Interviewer: The target is the KH type-2 domain-containing protein from Pentapetalae, and the chosen site mixes its charges. Acidic side chains line its helices, basic ones sit close by, and hydrophobic patches lie between them. How can one antibody surface suit all three?

Designer: By putting opposite charge, polar groups and greasy surface each where the target asks for them. We test that with paired mutations, each pair made on the running best. Everything here, structures and effects alike, is calculated from models and interface scores; no experiment has tested it.

Interviewer: Here are the sequences, with residues numbered sequentially along each chain.

Target: MHKEAVKRPWDEDPFTLTEEVMKNISLEVVREKLLDHVHQEIPYNIEHRLVDWKELRDSSLRIEQHFITPKMSQRKILVGKKGSKIGRIGLEANEELRSIFKRNVHLILMVRLKS

Starting VH and VL: VH: EVQLVQSGAEVKKPGASVKVSCKASGYTSTIRLMYWVRQAPGQGLEWIGEILTKLGLTNFNEKFKSRATLTVDTSTSTAYLELSSLRSEDTAVYYCARKSSLAYWGQGTLVTVSS VL: DIQMTQSPSSLSASVGDRVTITCKASQNIQNWLAWFQQKPGKAPKGLIYSASLLQSGVPSRFSGSGSGTDFTLTISSLQPEDFATYYCQQASSYPRTFGQGTKVEIK

Folding the sequences together gives this model.
């Protein structure tokens, strides 16, 4: 069975962050990359959730986040042609999170239509 | 897109301090990793340190740790590098850079230290 | 500190040439390596991150490869705007360190 790697307390290293702080940072970074790539019609009213957070055996992080859009037109804007926009958002957010957390990150972004 | 605009060139005497500003467009609530880097005339790049904005967490090149201070004013989206006890070898162009997949840099601030 | 050694220090090339620049780290840095381009009087500009991933807006003629200690930046068909100095930078350990630079000049 997978067991969590031992975490360093955040106060022993300037960049040792608690899991709760890391989760918040992950949402903020993804939102910034969204804003960098998708303009005025989306970001302010879009639902954005952290849906999975797992530390893997090699100390990398698997992070899954969803954007929930009220309209299909908004989903299409976020996804982009053949997923290119959401993919670019994910790649850029992943690198920034990797730099902040000082470990590999496997960020998964999905765009869902509100039911 | 993020733009980083730095304060103007400065001329200082040995022993003085300098404070270089770096204003980020659009940043008020987003956490990001900001580098400070310098380049002496005709030389390569030297990393001074970094700050995780909003949280104020820093790491420094040990060479500068006793003389350098990094801060951020979140209300104005402005990062600052203060370097004290200046010497002639501190003459350089000082850059701020956003550490992210975009790797965006300020235009640079020339600091000249001469008697 | 991790020393980053670039080769060559400079090179001369013609438009259309394939250009290869190498960067060697003094210890394993996995893929924690970035490439930057700098033109005279200008700030550096990011090209490649995580050793092989292309920055947004960077032409596809630029590519990066390698992991561990040996890394390569390739320009598949050199263009007039590519004459510049190129730097690698590691982010595996503190302090962050740059290579000494490789100047690409017109032949």
């Amino acid at each position: 069975m997978h067991k969590e790697a031992v975490k360093r307390p955040w106060d022993e290293d300037p960049f040792t962050l608690t899991e709760e702080v890391m989760k918040n940072i992950s949402l903020e970074v993804v939102r910034e990359k969204l804003l960098d790539h998708v303009h005025q019609e989306i970001p302010y009213n879009i639902e954005h959730r952290l849906v999975d957070w797992k530390e893997l055996r090699d100390s990398s992080l698997r992070i899954e986040q969803h954007f929930i859009t009220p309209k299909m037109s908004q989903r299409k804007i976020l996804v982009g042609k053949k997923g290119s926009k959401i993919g670019r958002i994910g790649l850029e957010a992943n690198e920034e999170l990797r730099s902040i957390f000082k470990r590999n990150v496997h960020l998964i972004l999905m765009v869902r239509l509100k039911s | 897109e993020v733009q980083l605009v730095q304060s103007g060139a400065e001329v200082k005497k040995p022993g003085a301090s300098v404070k270089v500003s770096c204003k980020a467009s659009g940043y008020t609530s987003t956490i990001r990793l900001m580098y400070w880097v310098r380049q002496a005339p005709g030389q390569g790049l030297e990393w001074i340190g970094e700050i995780l904005t909003k949280l104020g967490l820093t790491n420094f090149n040990e060479k500068f740790k006793s003389r350098a201070t990094l801060t951020v004013d979140t209300s104005t989206s402005t990062a600052y590098l203060e370097l004290s006890s200046l010497r002639s070898e501190d003459t350089a162009v000082y850059y701020c850079a956003r550490k992210s997949s975009l790797a965006y840099w300020g235009q640079g601030t020339l600091v000249t230290v001469s008697s | 500190d991790i020393q980053m050694t670039q080769s060559p220090s400079s090179l001369s090339a013609s438009v259309g040439d394939r250009v290869t620049i190498t960067c060697k780290a003094s210890q394993n840095i996995q893929n924690w390596l970035a490439w930057f381009q700098q033109k005279p009087g200008k700030a550096p500009k990011g090209l490649i991150y995580s050793a092989s991933l292309l920055q947004s807006g960077v032409p596809s003629r630029f590519s990066g490869s390698g992991s561990g200690t040996d890394f390569t930046l390739t320009i598949s068909s050199l263009q007039p705007e590519d004459f510049a100095t190129y730097y690698c930078q590691q982010a595996s350990s503190y302090p962050r360190t740059f290579g000494q630079g490789t100047k690409v000049e017109i032949k």

Interviewer: The first variant is VH E50F/VL Y94W, in CDR-H2 and CDR-L3. What happens?

Designer: A large predicted loss, so the start remains the running best. There, VH Glu50 packs against target Phe15, while VL Tyr94 stacks on target Lys102 and hydrogen-bonds to it. The variant yields no reliable pose, so its new contacts are unknown. Swapping an acid for a bulky aromatic may be part of the trouble, but the two mutations can't be separated.

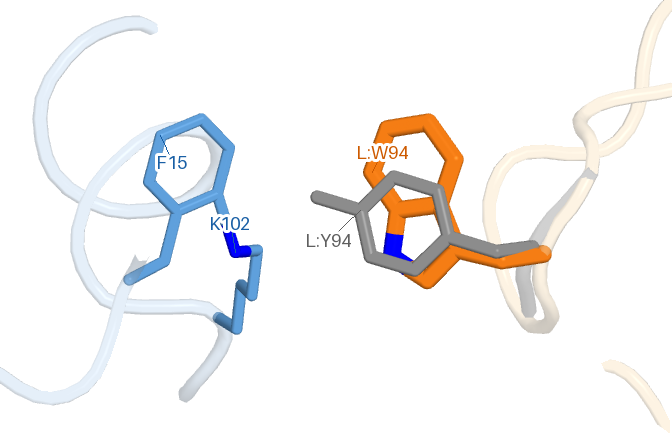
VL Y94W near target Phe15 and Lys102, laid onto the earlier pose, with the old side chain gray, the new one orange and target residues blue. Dashes in these pictures mark polar contacts in a single prediction; the text follows the consensus of the predictions, so the two can differ.

Interviewer: Next is VH K54F/VL S50E, one mutation in the second CDR of each chain.

Designer: Computed binding goes down sharply, and the start is kept. VH Lys54 forms a salt bridge with target Glu28, and VL Ser50 hydrogen-bonds to target Glu95. The model can't place the variant dependably, but charge offers a likely reason: one mutation removes a positive partner for Glu28, and the other sets an acid near Glu95.

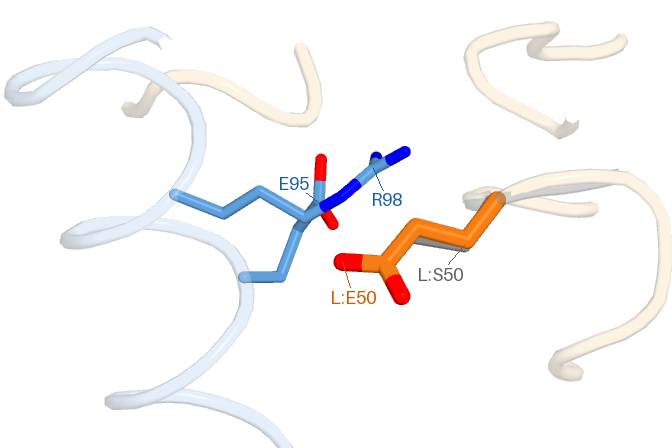
VL S50E near target Glu95 and Arg98, laid onto the earlier pose.

Interviewer: VH S29V/L33I looks gentler, with both mutations in CDR-H1.

Designer: It still scores below the running best, though not by the widest margin, and is dropped. VH Leu33 packs on target Phe15 and Ser99, while VH Ser29 only grazes target Glu28. Isoleucine is as greasy as leucine, and with no trustworthy pose the contacts don't explain the loss.

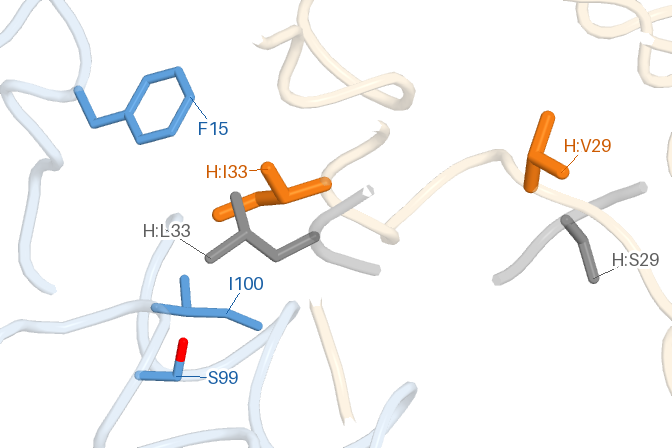
VH L33I and S29V, with target Phe15, Ser99 and Ile100.

Interviewer: What about VL Y49R/R96K, in the framework and CDR-L3?

Designer: It scores far below the running best, which doesn't change. VL Tyr49 packs on target Glu95, and VL Arg96 lightly touches target Lys102. An arginine near Glu95 sounds attractive on charge alone, yet the prediction disagrees. No firm pose emerges, so the reason stays open.

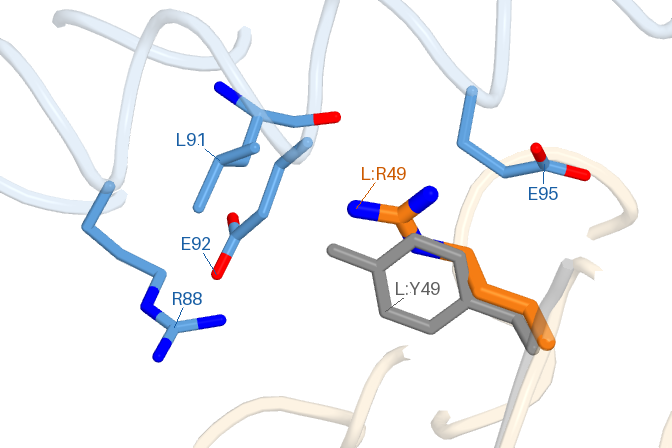
VL Y49R near target Arg88, Leu91, Glu92 and Glu95, laid onto the earlier pose.

Interviewer: Now CDR-H3, with VH R98N/S100W.

Designer: Another large predicted loss; the start stands. VH Arg98 bridges two target acids, Glu32 and Glu96, despite lying near target Lys33, and VH Ser100 packs on Glu96. The variant's interface is unresolved. Losing the positive charge between those acids probably hurts, though the tryptophan may hurt as well.

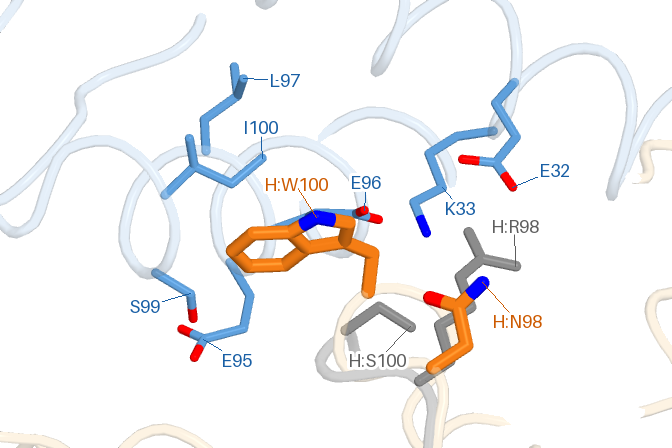
VH S100W and R98N near target Glu32, Lys33, Glu95, Glu96, Leu97, Ser99 and Ile100, laid onto the earlier pose.

Interviewer: VH N59L/VL Q30T changes two residues at the margins, in CDR-H2 and CDR-L1.

Designer: Computed binding falls a long way, and the variant is set aside. That is hard to read from the contacts: VH Asn59 merely brushes target Pro14, and VL Gln30 has no lasting contact with the target. The variant's pose is too uncertain to fill the gap.

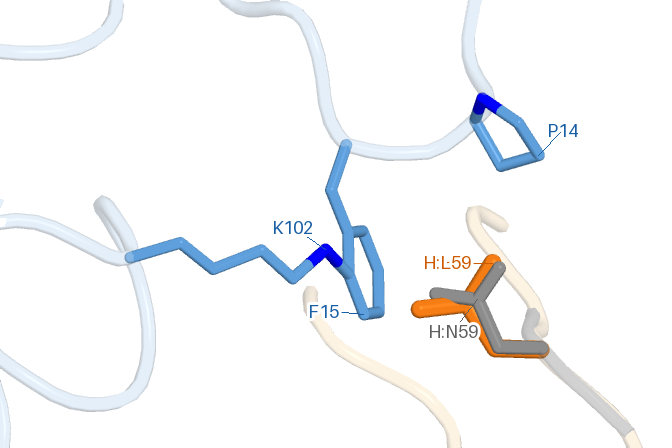
VH N59L near target Pro14, Phe15 and Lys102, laid onto the earlier pose.

Interviewer: VH R32Q/VL S56E, then, in CDR-H1 and CDR-L2?

Designer: Predicted binding is essentially level, so the start is retained. VH Arg32 has a salt bridge with target Glu32; VH Gln32 instead hydrogen-bonds to target Glu28 and packs on it and Val29. VL Ser56 only grazes target Arg88 and Glu92, whereas VL Glu56 pairs with Arg88, packs on it and His37, and sits near like-charged Glu92. The pose shifts. VH Lys54 now packs on Glu28 and VH Lys99 bridges target Glu95, but VH Thr30 leaves Glu32 and VH Ile31 leaves target Ile25. Gains and losses may roughly cancel.

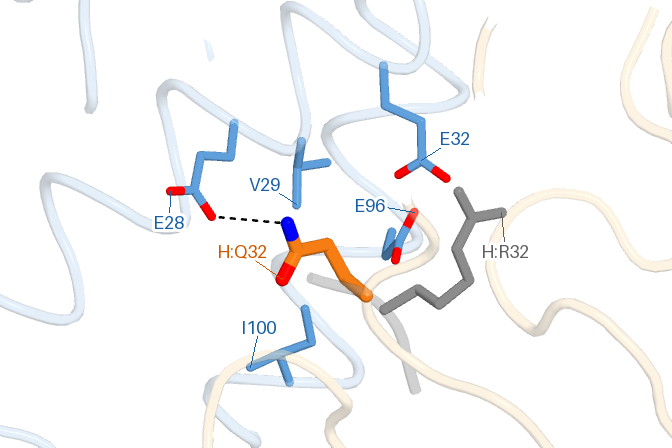
VH R32Q, with target Glu28, Val29, Glu32, Glu96 and Ile100.

Interviewer: Try VH I31K/K99R, in CDR-H1 and CDR-H3.

Designer: The variant scores far below the running best and isn't kept. VH Ile31 packs on target Ile25, and VH Lys99 on target Ser99. K99R preserves the charge, while I31K puts a new one beside a greasy partner, which is the likelier problem. Without a settled pose, that remains a guess.

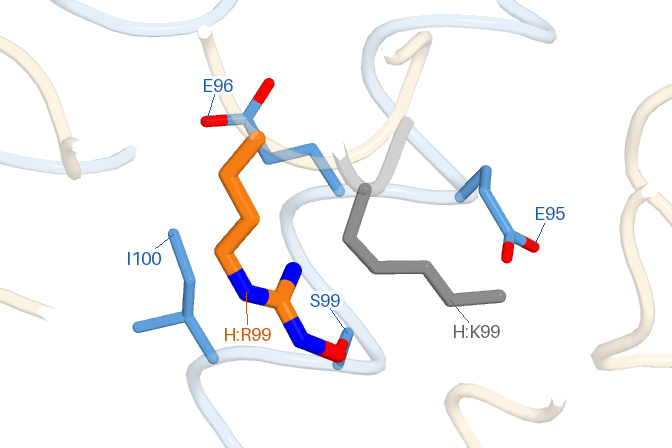
VH K99R, with target Glu95, Glu96, Ser99 and Ile100.

Interviewer: VH E50W/S101Y returns to position 50 and adds a CDR-H3 mutation.

Designer: A steep predicted loss, and no change to the running best. VH Glu50 packs on target Phe15, and VH Ser101 on target Glu92 and Glu95. Both replacements are much larger, so crowding is plausible, but the model gives no dependable view of it.

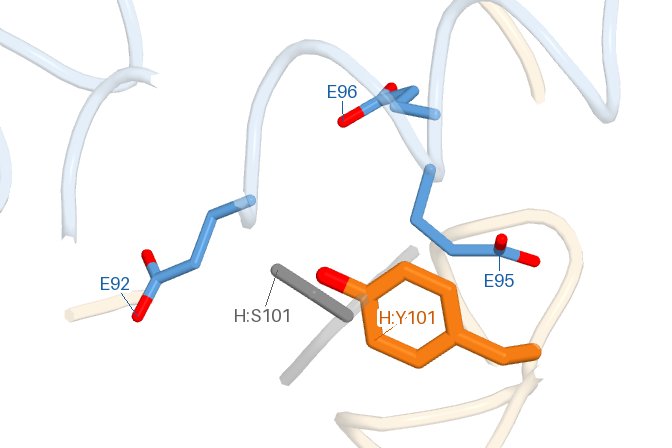
VH S101Y near target Glu92, Glu95 and Glu96, laid onto the earlier pose.

Interviewer: And VH L57R/VL N31S, in CDR-H2 and CDR-L1?

Designer: Computed binding goes down, plainly but not drastically, and the start carries on. VH Leu57 packs on target Phe15, which VH Arg57 only skims. VL Asn31's hydrogen bond to target Arg98 disappears with serine. In the shifted pose, VH Tyr27 hydrogen-bonds to target Asp36 and VL Leu53 packs on target Leu91, but VH Thr30 leaves target Glu32 and VH Leu52 leaves Phe15. The lost greasy packing probably contributes.

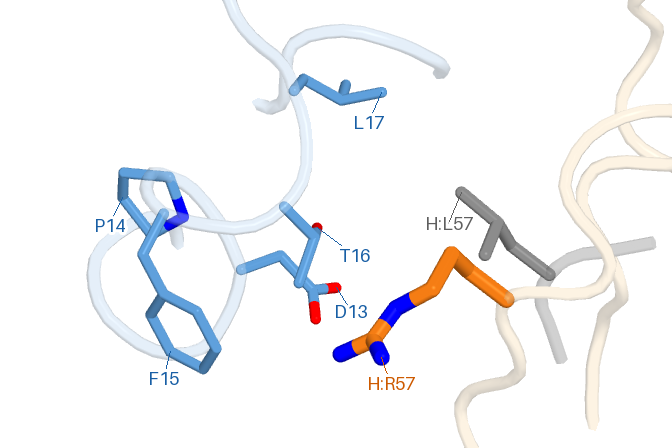
VH L57R, with target Asp13, Pro14, Phe15, Thr16 and Leu17.

Interviewer: VH R32E/L33H changes neighbors in CDR-H1.

Designer: The predicted loss is large, so this one goes no further. VH Arg32 pairs with target Glu32, and VH Leu33 packs on target Phe15 and Ser99. R32E turns an attraction into a likely repulsion, and L33H swaps a greasy side chain for a more polar one. The interface itself can't be modelled with confidence.

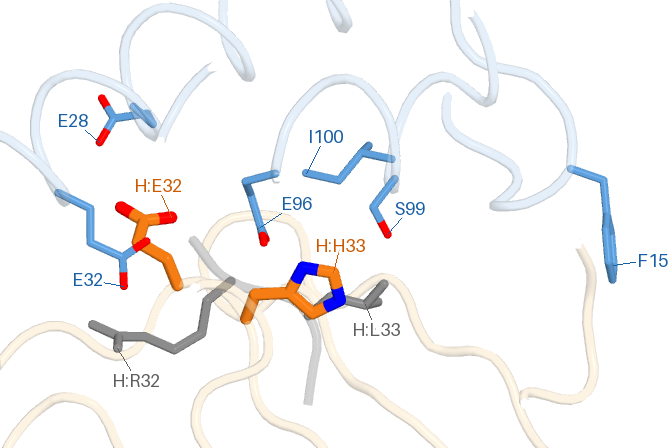
VH L33H and R32E, with target Phe15, Glu28, Glu32, Glu96, Ser99 and Ile100.

Interviewer: K99R comes back in VH T58I/K99R, now beside a CDR-H2 mutation.

Designer: It scores below the running best, which stays put. VH Arg99 trades packing on target Ser99 for a salt bridge with target Glu95, and VH Ile58 loses faint touches on target Pro14 and Phe15. As the pose moves, VH Arg32 bridges target Glu28 and packs on it and Val29. However, VH Thr30, Ile31 and Leu52 lose their packing on target Glu32, Ile25 and Phe15. New charge pairs may not repay that packing.

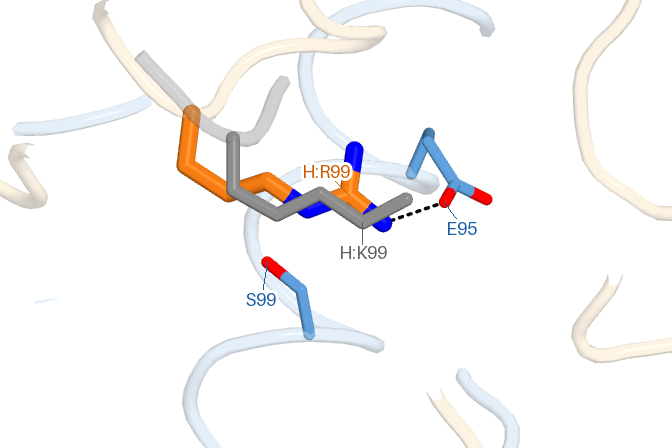
VH K99R, with target Glu95 and Ser99.

Interviewer: Next, two new acids: VH N59D/VL N31D, in CDR-H2 and CDR-L1.

Designer: A large predicted gain, and this variant becomes the running best. VH Asn59 merely touches target Pro14, whereas VH Asp59 forms a salt bridge with target Lys102. VL Asn31 has one hydrogen bond to target Arg98; VL Asp31 has a salt bridge to it plus a hydrogen bond from its own backbone. The pose shifts, adding hydrogen bonds from VH Ser100 to target Glu96 and from VL Gln30 and Trp32 to target Asn104, while VH Thr30 loses Glu32. Acid meeting base is the likely reason, with credit shared between the mutations.

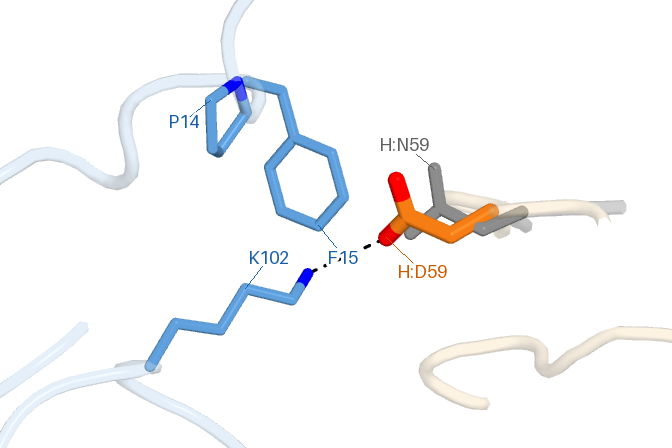
VH N59D, with target Pro14, Phe15 and Lys102.

Interviewer: On that background, VH L55V/L57R retries arginine at 57.

Designer: This time there is a clear predicted gain, and the variant is carried forward. VH Leu55 only grazes target Leu17, Val21 and Ile25; VH Val55 packs on Leu17. VH Leu57 has no steady contact in this running best, so little is given up there. VH Arg57 packs on target Phe15 and Lys102, despite the like charge, and its side chain hydrogen-bonds to the backbone of target Ile100. VH Arg32 also bridges target Glu96 in the shifted pose. Arginine's long, polar side chain probably helps here, but L55V may share the credit.

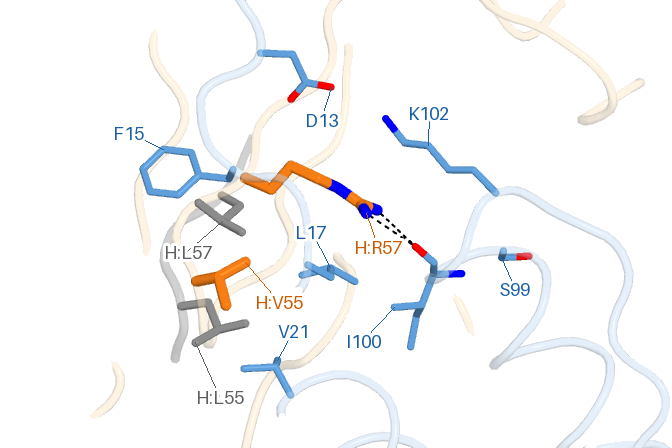
VH L57R and L55V, with target Asp13, Phe15, Leu17, Val21, Ser99, Ile100 and Lys102.

Interviewer: VH R32N/K99G removes two positive charges facing an acidic surface. Does it pay?

Designer: Yes, computed binding goes up again, and this is the new running best. VH Arg32 bridges target Glu32 and Glu96 and packs on Val29 and Ile100. VH Asn32 hydrogen-bonds through its side chain to the backbone of target Glu28, bonds to Glu32, partly through its own backbone, and packs on Glu28 and Val29. VH Lys99 gives up a salt bridge with target Glu95 and packing on Ser99; VH Gly99 just brushes Lys33 and Glu96. Elsewhere, VH Arg98 gains target Asp36, and VH Ser100 gains packing on target Glu92 and a bond to its backbone. VH Leu33, Val55 and Arg57 lose packing on target Ser99, Leu17 and Lys102. A small polar side chain at 32 seems to suit this mixed surface, though the two mutations aren't separated.

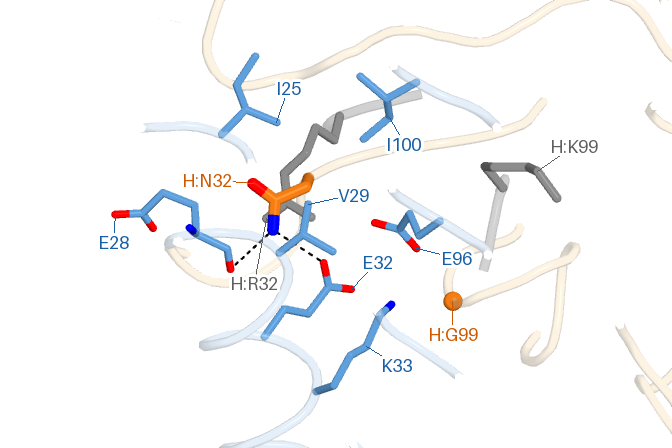
VH R32N and K99G, with target Ile25, Glu28, Val29, Glu32, Lys33, Glu96 and Ile100.

Interviewer: Both chains then change at 32, with VH N32Y/VL W32Y.

Designer: That is a predicted loss, and the running best holds. VH Tyr32 only grazes target Glu96, giving up Asn32's contacts with Glu28, Val29 and Glu32. VL Tyr32 still packs on target Arg98 and gains a hydrogen bond to Asn104, but leaves Arg103. VH Ile31 regains target Ile25, and VH Leu33 regains Ser99 and Ile100. Against that, VH Arg98 loses Asp36, VH Ser100 loses packing on Glu92, and VL Ser56 loses Arg88. Losing Asn32's polar contacts is a likely cause.

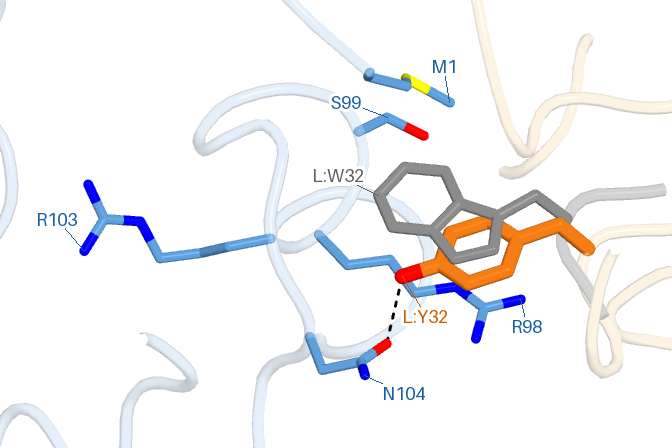
VL W32Y, with target Met1, Arg98, Ser99, Arg103 and Asn104.

Interviewer: What does VH S100Y/VL D31S do, in CDR-H3 and CDR-L1?

Designer: Computed binding drops heavily, and the variant is discarded. VH Tyr100 does find contacts: it packs on target Lys33, Glu92 and Glu95 and hydrogen-bonds to Glu92. But VL Ser31 has no steady contact, so Asp31's salt bridge and backbone hydrogen bond to target Arg98 are gone. The pose shifts, and VH Asn32 loses its hold on Glu28 and its backbone bond to Glu32. New packing by VH Leu33 on Ser99 and Ile100, and by VH Lys54 on Ile25, doesn't compensate. The lost charge pair probably matters, but S100Y may add to the damage.

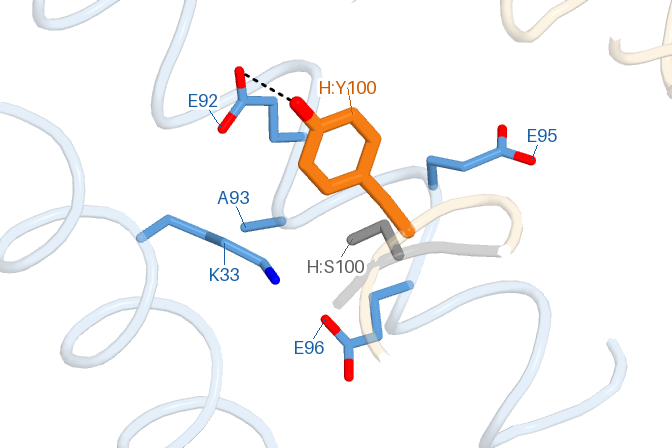
VH S100Y, with target Lys33, Glu92, Ala93, Glu95 and Glu96.

Interviewer: And VH I31D/VL S50Y, in CDR-H1 and CDR-L2?

Designer: It scores far below the running best, which is kept. VH Ile31 only touches target Glu32 here; VH Asp31 packs on target Ile25 and Glu28, where its charge matches the glutamate's. VL Tyr50 packs on target Leu91 but loses Ser50's hydrogen bonds to Glu95 and Arg98. VH Tyr27 gains Glu32, and VH Leu33 gains Ser99 and Ile100, while VH Asn32 loses Glu28 and Val29. Acid beside acid is a plausible cause, alongside the lost bonds.

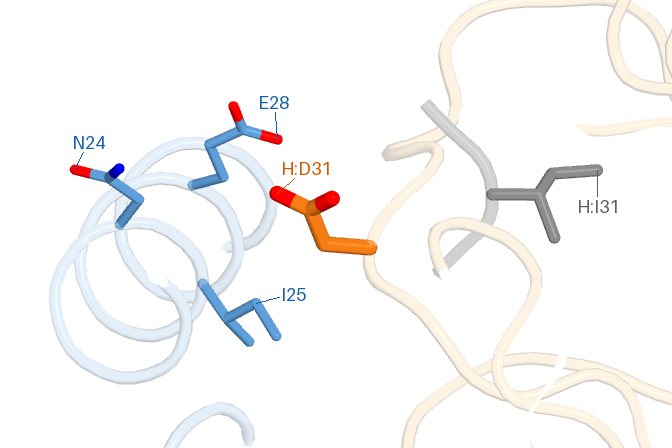
VH I31D, with the old binder laid onto the new pose and target Asn24, Ile25 and Glu28 shown.

Interviewer: So which design finishes ahead?

Designer: The one made by VH R32N/K99G. It also carries VH N59D, L55V and L57R and VL N31D, and it is predicted to bind far better than the start.

Final VH and VL: VH: EVQLVQSGAEVKKPGASVKVSCKASGYTSTINLMYWVRQAPGQGLEWIGEILTKVGRTDFNEKFKSRATLTVDTSTSTAYLELSSLRSEDTAVYYCARGSSLAYWGQGTLVTVSS VL: DIQMTQSPSSLSASVGDRVTITCKASQNIQDWLAWFQQKPGKAPKGLIYSASLLQSGVPSRFSGSGSGTDFTLTISSLQPEDFATYYCQQASSYPRTFGQGTKVEIK

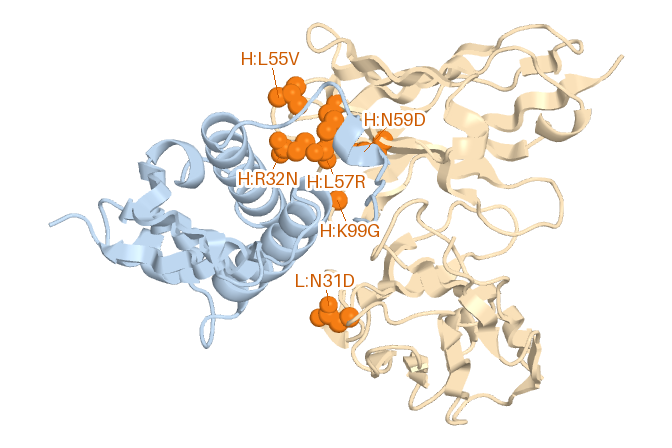
The whole final complex, with the target pale blue, the binder pale orange and side chains that differ from the start as orange spheres.

Interviewer: What, then, does this target want from a binder?

Designer: The predictions favor acids facing its basic edge: aspartate at VH 59 for target Lys102 and at VL 31 for Arg98. They arrived together, but both variants with serine at VL 31 score lower. Facing the acidic helices, they favor arginine at VH 98, near Glu32 and Asp36, and small polar side chains at VH 32, VH 100, VH 101 and VL 50. At VH 32, asparagine appears in a gain, glutamine comes out level, and glutamate and tyrosine appear in losses, always with a partner mutation.

Interviewer: And the greasy parts?

Designer: Keep leucine at VH 33 and VH 52, near Ile100, and tyrosine at VL 49 over Leu91. Leucine at 52 was never varied, so that rests on contacts alone. Arginine at VH 57 depends on its surroundings, since it appears in one loss and one gain.

Interviewer: What should a designer avoid?

Designer: The predictions disfavor charge at VH 31, large aromatics at VH 50 and 100, and glutamate or tyrosine at VL 50. More positive charge isn't automatically better either: glycine replaced lysine at VH 99 in a gain, while both variants with arginine there lost. Because every variant paired two mutations, these are leanings to test singly, not settled rules.